# Fitting a minibinder to a HicA family toxin

The target is a HicA family toxin, or possibly one domain of it, from a type II toxin-antitoxin system in Bradyrhizobium.

Target sequence: MSQIDKLKDSFGDCRGTYRYRDFERLITAMGFAQLRAGKTGGSRRKFMHGMTKSMIFLDEPHDGEMRPAMVRRLQEQLENLGLL

Starting binder, 77 residues: SETVEEVFEILKGKTFEELEDLFDEVLEKLDDEDFYKFEDQIATLGREYSSDDESFQDFIAYALAFLIVYKEELEDQ

Here is the predicted structure of the unmutated complex.
């Protein structure tokens, strides 16, 4: 089983918090590229998928842990894109 | 009071770095509610655009044009 398949299963089955770095690895492997963060160094991040013409917006968690509400939102978003 | 297409034509002349800077500047001014509403609207726009390399930068310019016009409409309410 590939790293991406393991990350897909892990993220798709998550019902609690999730490690941001693992989520970032997952969407990068799916084909998202991070657009430049703002000059102010704020927590907002933008990712762009060139083939599907879709973006993901999120606030990078300060402690590296995505909260359950953010996890659920992103699960739904990726499912709607057919990526999860 | 410009249309999305009028703003888009102006933005097509900018470099990718200029577009990224403008995108960041406009997005940083949105509250969280508007920030995520705009994300949903971008998903709709993406289905209507071509997928070649020019389309990638042009898509970013088009999304930014939409955001600028969207902000103007909110301010007019």
């Amino acid at each position: 089983m590939s790293q991406i398949d393991k990350l897909k299963d892990s993220f798709g089955d998550c019902r609690g918090t999730y490690r941001y770095r693992d989520f970032e690895r997952l969407i990068t492997a799916m084909g998202f590229a991070q657009l430049r963060a703002g000059k102010t160094g704020g927590s907002r991040r933008k990712f762009m998928h060139g083939m599907t013409k879709s973006m993901i917006f999120l606030d990078e968690p300060h402690d590296g842990e995505m909260r359950p509400a953010m996890v659920r939102r992103l699960q739904e978003q990726l499912e709607n894109l057919g990526l999860l | 009071s410009e249309t999305v297409e009028e703003v888009f034509e102006i933005l097509k002349g900018k470099t990718f770095e200029e577009l990224e800077d403008l995108f960041d500047e406009v997005l940083e001014k949105l509250d969280d509610e508007d920030f995520y509403k705009f994300e949903d609207q971008i998903a709709t726009l993406g289905r209507e655009y071509s997928s070649d390399d020019e389309s990638f930068q042009d898509f970013i310019a088009y999304a930014l044009a939409f955001l600028i016009v969207y902000k103007e409409e909110l301010e007019d309410q």

The site spans the target's strands from Arg44 to Asp59, neighbouring loops including Leu35 to Gly41, and a helical stretch from Arg73 to Leu81. The starting binder has no reliably predicted position on the target. All structures and outcomes here are computed, not measured.

## 1. D21P, F23Y and Y36N

The D21P, F23Y and Y36N mutant is predicted to bind more weakly than the starting design, which remains the best design so far. Neither docks convincingly, so contacts offer no explanation. Proline lacks a backbone NH and may disturb the binder's second helix.

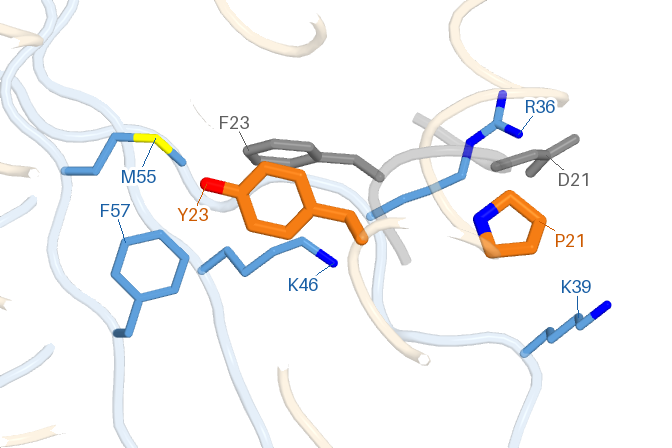
F23Y and D21P with target Arg36, Lys46 and Phe57, showing old side chains in gray, new ones in orange and target residues in blue. Each close-up shows one of several predicted models, with close polar atoms joined by dashes; only those that persist from model to model count as bonds in the text.

## 2. E17V and E39D

After E17V and E39D, the binder is expected to hold on about as tightly as before. Removing an acid from its second helix and shortening one in its third leaves the placement uncertain. Neither edit is kept.

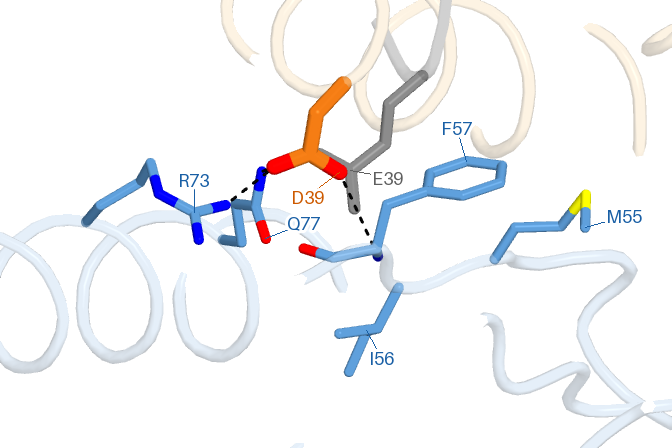
E39D with target Phe57, Arg73 and Gln77.

## 3. E17D and F35M

Consider E17D and F35M. Together they help predicted binding, and both are carried forward. A defined complex now appears: binder Asp17 makes a backbone hydrogen bond with target Arg36, while Met35, in the binder's third helix, rests against target Arg44 and Phe57. Flexible methionine may settle there more easily than a rigid ring, though either edit could be responsible.

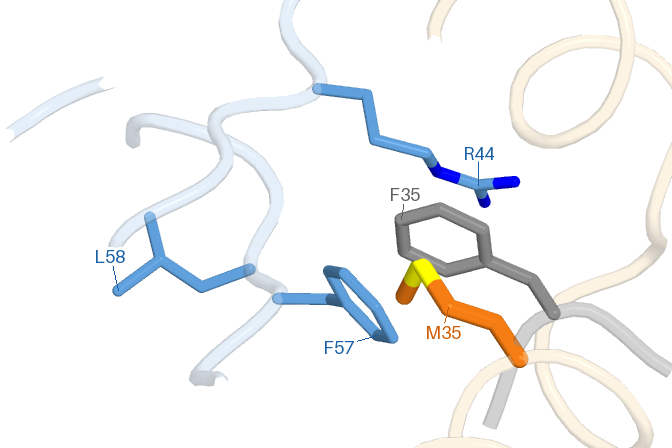
F35M with target Arg44, Phe57 and Leu58.

## 4. E20F and R47Q

E20F and R47Q, placed in the best design so far, shift predicted binding unfavorably and are discarded. Binder Glu20 had lain against target Arg36 and hydrogen-bonded to its backbone, while binder Arg47 only grazed the target. The mutant has no dependable placement, plausibly because phenylalanine's ring cannot supply that hydrogen bond.

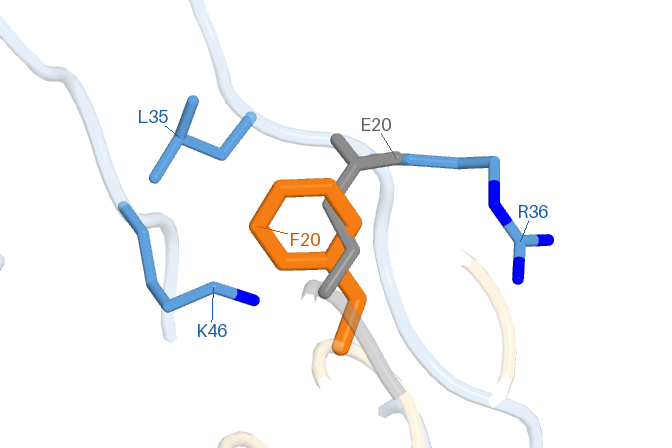
E20F with target Leu35, Arg36 and Lys46.

## 5. F59E and I60F

The F59E and I60F changes seem to hurt predicted binding badly, and are rejected. In the binder's fourth helix, Phe59 had covered target Met48 and Lys53, and Ile60 had met target Leu35 and Met48. The docking becomes uncertain. A charge against this largely nonpolar patch, a bulky ring crowding it, or both could be the cause.

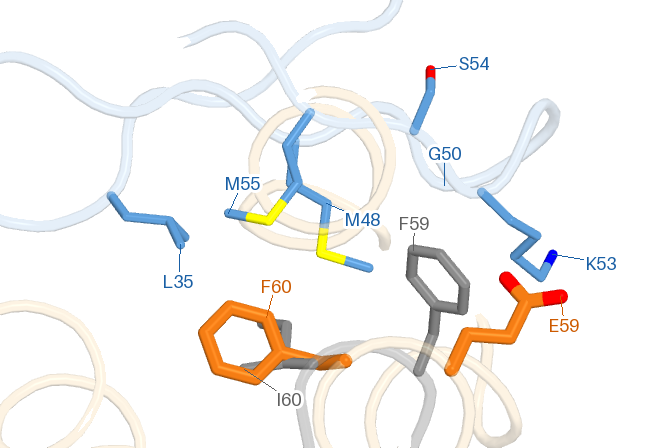
F59E and I60F with target Leu35, Met48 and Lys53, the mutant superimposed on the earlier design's pose.

## 6. Y36D and F38Y

The Y36D and F38Y mutant is a weaker predicted binder than the best design so far, and is set aside. Binder Tyr36 had leaned on target Arg73, and binder Phe38 on target Phe57; now no clear arrangement emerges. Aspartate may be too short to replace the first contact, or the added hydroxyl may disturb the second.

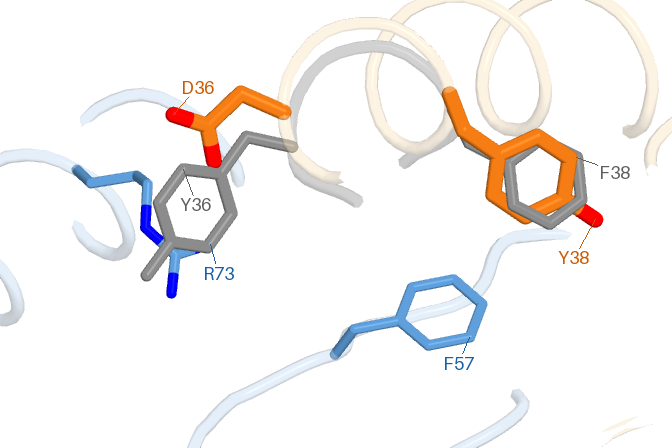
F38Y and Y36D with target Phe57 and Arg73.

## 7. L27Q and D32E

After L27Q and D32E, the modelled hold is looser, and neither edit stays. Binder Leu27 had touched target Arg44, Lys46 and Phe57, with a backbone hydrogen bond to Arg44. Binder Asp32 had formed a salt bridge with that arginine, close to the like-charged target Asp59. The mutant no longer docks reliably. A longer acid might worsen the repulsion, but the glutamine could equally be at fault.

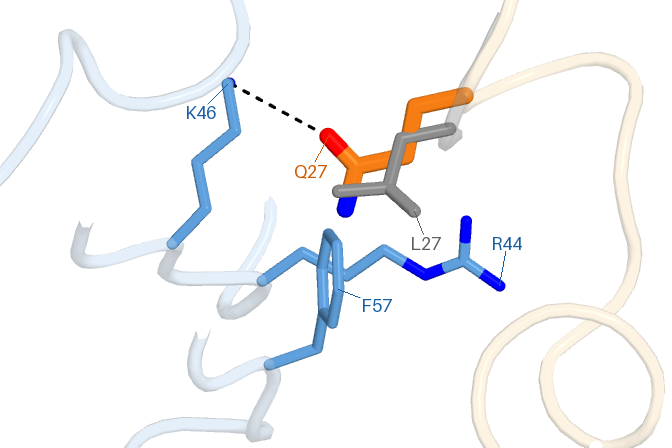
L27Q with target Arg44, Lys46 and Phe57.

## 8. D31E, R47L and E54D

Take D31E, R47L and E54D. They make little difference to predicted binding and are not kept. Binder loop positions 31 and 54 lose faint contacts with target Arg44 and Lys53, respectively, and binder Leu47 skims target Thr52 but no longer Asn80. Such marginal contacts probably contribute little.

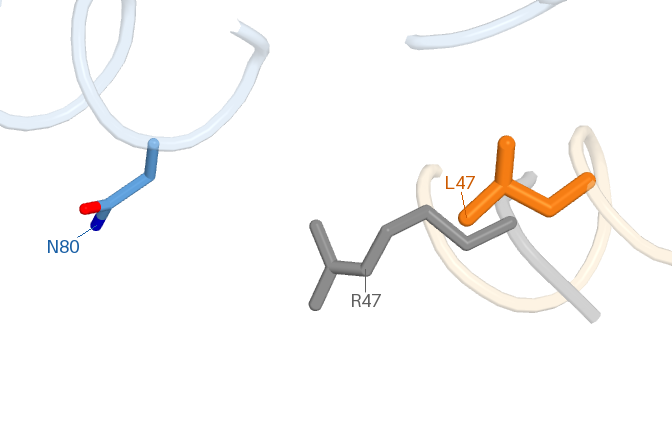
R47L with target Asn80.

## 9. A43R and R47H

A43R and R47H leave predicted binding about where it was, so neither is adopted. Binder Ala43 scarcely reached target Ser54 and Leu81, whereas the long arginine lies against target Asn80 and Leu81. Binder His47 makes no lasting contact. Extra reach toward the target's helix brings no net benefit in this pair.

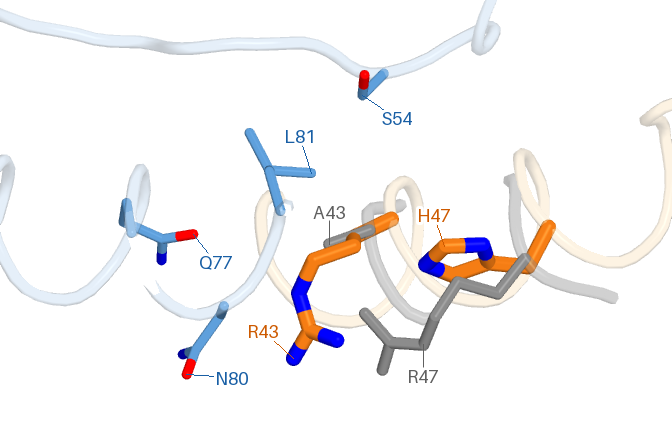
A43R and R47H with target Ser54, Asn80 and Leu81.

## 10. D24N and G46F

The D24N and G46F changes seem to do nothing for predicted binding and are dropped. Binder position 24 trades its salt bridge with target Lys46 for a hydrogen bond, and bonds to the backbone of target Arg36 instead of Gly38. Binder Phe46 rests on target Lys53, which glycine only brushed. Either the salt bridge is dispensable or the new contacts offset its loss.

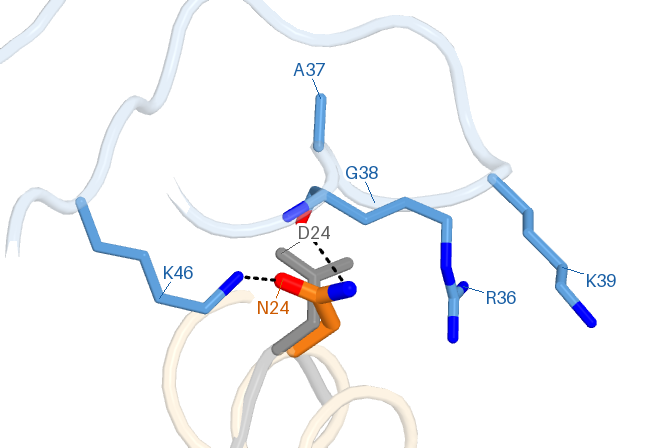
D24N with target Arg36, Gly38 and Lys46.

## 11. E20D and F38Q

The E20D and F38Q mutant matches the best design so far in predicted binding and does not replace it. Binder Asp20 gives up the hydrogen bond to target Arg36's backbone but forms salt bridges with target Arg36 and Lys46. Binder Gln38 hardly reaches target Phe57. Beside mutant 4, this suggests that position 20 suits an acid of either length.

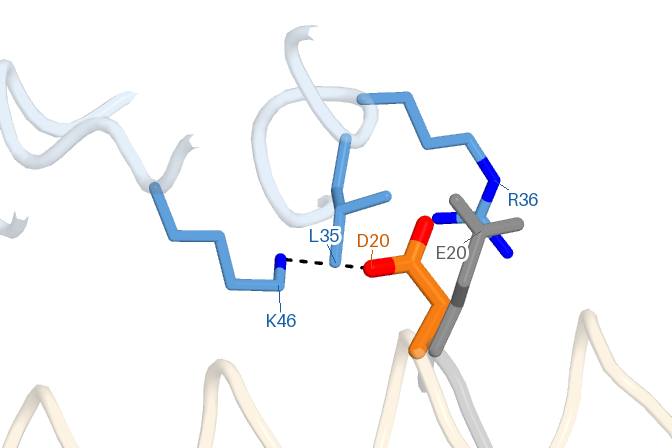
E20D with target Leu35, Arg36 and Lys46.

## 12. A43N and S50A

After A43N and S50A, the binder is predicted to grip more tightly, and both edits are retained. Where alanine made only glancing contact, binder Asn43 sits against target Ser54 and hydrogen-bonds to the backbone of target Met55. Binder Ala50 just brushes target Lys53, which serine did not steadily touch. A short amide suits an exposed strand backbone, making this bond, absent with arginine in mutant 9, a plausible contributor.

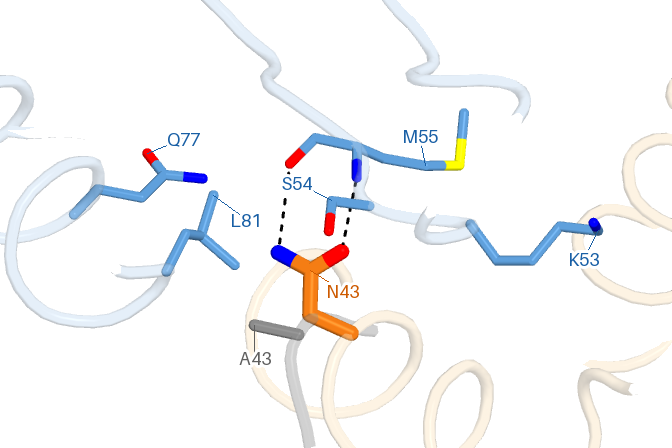
A43N with target Ser54, Met55 and Leu81.

## 13. L27S and I60L

Consider L27S and I60L. They help predicted binding greatly and join the best design so far. Binder Ser27 keeps the backbone hydrogen bond to target Arg44 but sheds leucine's packing, and binder Leu60 keeps target Met48 while leaving Leu35. Elsewhere, binder Asp40 gains a hydrogen bond to target Gln77.

The contacts do not readily explain so large a gain. A small residue at 27 may let the helices settle better, which would also fit the setback with glutamine, but the leucine's share is unknown.

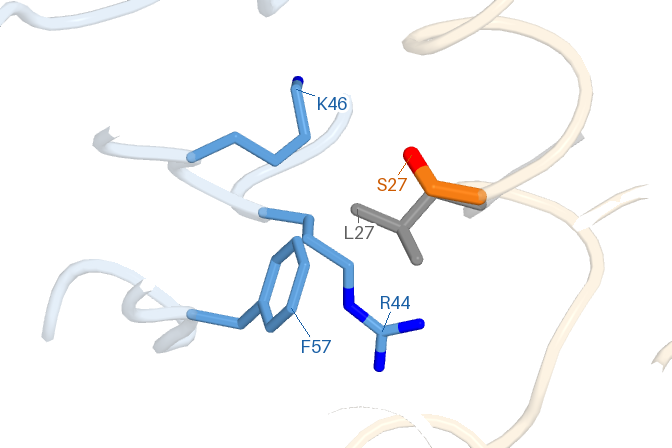
L27S with target Arg44, Lys46 and Phe57.

## 14. G13K, D31S and F56D

G13K, D31S and F56D shift predicted binding favorably and are all kept. Binder position 13 stays clear of the target, and 31 still grazes target Arg44. Binder Phe56 had touched target Ala33, Met48 and Gly50; aspartate retains only Met48. Meanwhile binder Phe16 gains target Leu35 and Met48, and binder Phe59 gains target Met55. Removing one ring may make room for others, while replacing glycine may steady the binder's first helix.

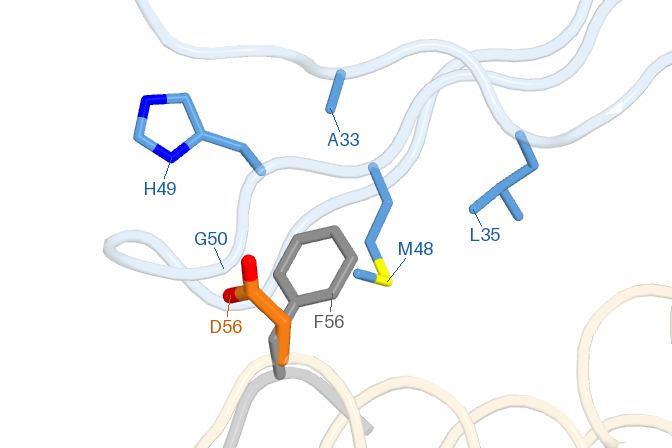
F56D with target Ala33, Met48 and Gly50.

## 15. D24A, K29L and D32S

The D24A, K29L and D32S changes seem to help predicted binding and are carried forward. Binder Ala24 surrenders the salt bridge to target Lys46 and the hydrogen bond to target Gly38, and binder position 29 still makes no steady contact. Binder Ser32 loses the salt bridge to target Arg44 but hydrogen-bonds to target Asp59, which aspartate probably repelled. Binder Glu28 also gains hydrogen bonds to the backbone of target Gly38 and Gly41. Relieved repulsion and a closer fit to this loop may outweigh the lost salt bridges.

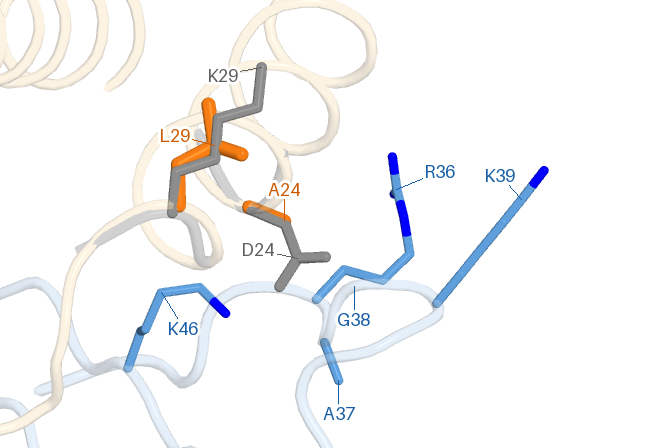
D24A and K29L with target Arg36, Gly38 and Lys46.

## 16. E28D, D52L and F59L

The E28D, D52L and F59L mutant is a weaker predicted binder than the best design so far, and is discarded. Binder Glu28 had nestled against target Gly38, Thr40 and Gly41; the shorter aspartate keeps hydrogen bonds to the last two but loses Gly38 and the packing. Binder Leu52 newly skims target Lys53. Binder Leu59 holds target Met48 and Lys53 but, unlike phenylalanine, misses Ser54 and Met55. The losses may add up.

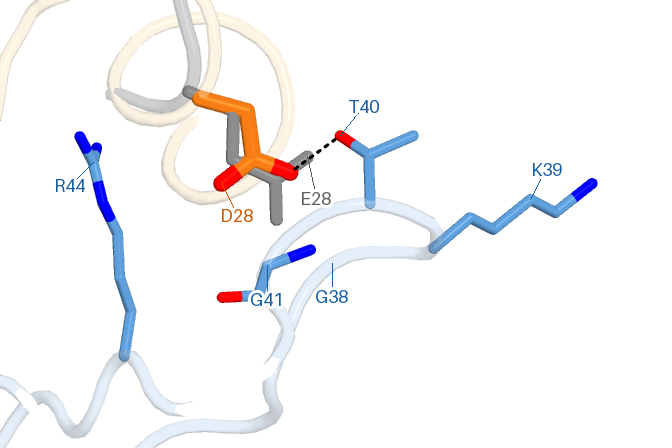
E28D with target Gly38, Thr40 and Gly41.

## 17. D53L and F59L

After D53L and F59L, the expected hold is about as tight as before, and neither is kept. Binder Leu59 again misses target Ser54 and Met55. Binder loop position 53, previously without steady contact, makes a backbone hydrogen bond with target Lys53 as binder Glu54 loses its own. Leucine at 59 thus appears tolerable here, so it may not alone explain mutant 16.

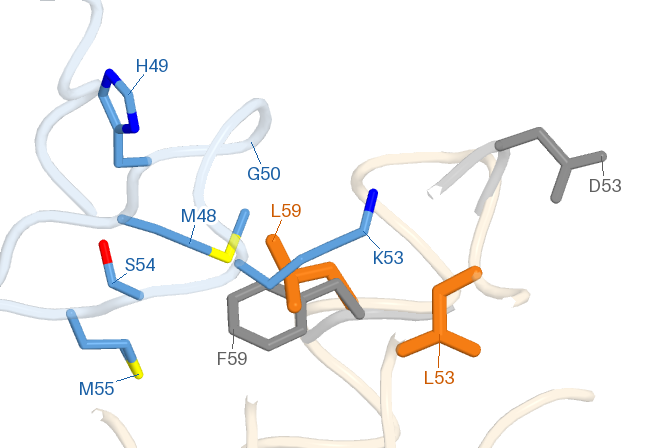
F59L and D53L with target Met48, Lys53 and Met55.

## 18. E28I and Y36E

Take E28I and Y36E. They leave predicted binding essentially unchanged and are not adopted. Binder Ile28 loses all of glutamate's hydrogen bonds and rests only on target Thr40. Binder Glu36 gives up tyrosine's contacts with target Phe57, Leu58 and Asp59 but forms a salt bridge with target Arg73. That bridge may compensate, with a reach that aspartate perhaps lacked in mutant 6.

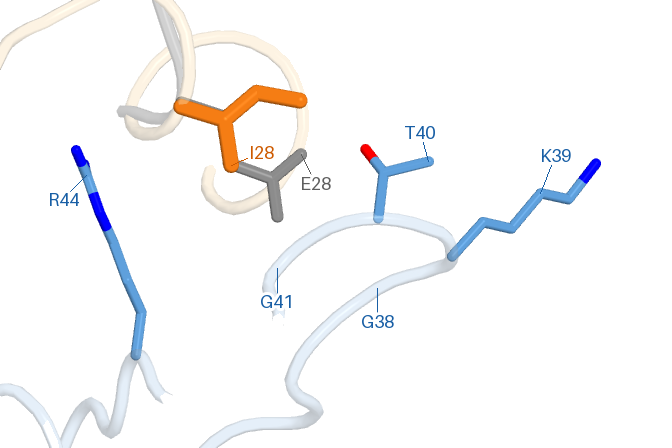
E28I with target Gly38, Thr40 and Gly41.

## The resulting design

The best design overall is mutant 15, which accumulates the edits of mutants 3, 12, 13, 14 and 15. It docks confidently, and its predicted binding is far better than the start's.

Final sequence: SETVEEVFEILKKKTFDELEDLFAEVSELLSSEDMYKFEDQINTLGREYASDDESDQDFLAYALAFLIVYKEELEDQ

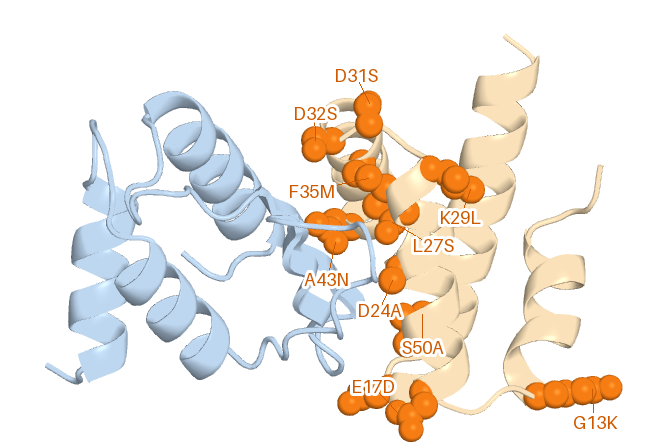
The whole final complex, with the target in pale blue, the binder in pale orange and side chains that differ from the start as orange spheres.

## What this target wants

The predictions favor nonpolar cover for the target's strands and nearby Leu35. Binder Phe16, Phe59 and Leu60 gather around target Met48, while binder Phe23, Met35, Tyr36, Phe38 and Ile42 cover target Met55 or Phe57.

Around that core they favor well-placed polar groups. Acids at binder positions 17, 20 and 21 pair with target Arg36, and binder Glu39 with target Arg73. Binder Glu28 bonds to the target's glycine-rich loop, though a mutant with isoleucine there fares similarly. Binder Asn43 bonds to target Met55's backbone and Gln77. Small residues at binder positions 24, 27 and 32 accompany gains, with serine at 32 offering target Asp59 a partner.

The predictions argue against an aromatic at binder position 20, a short polar residue at 36, an acid at 32, and an acid at 59 combined with a ring at 60. These preferences are inferred from edits made in groups. Throughout, the favored designs appear to owe more to fit than to larger side chains or salt bridges at every opportunity.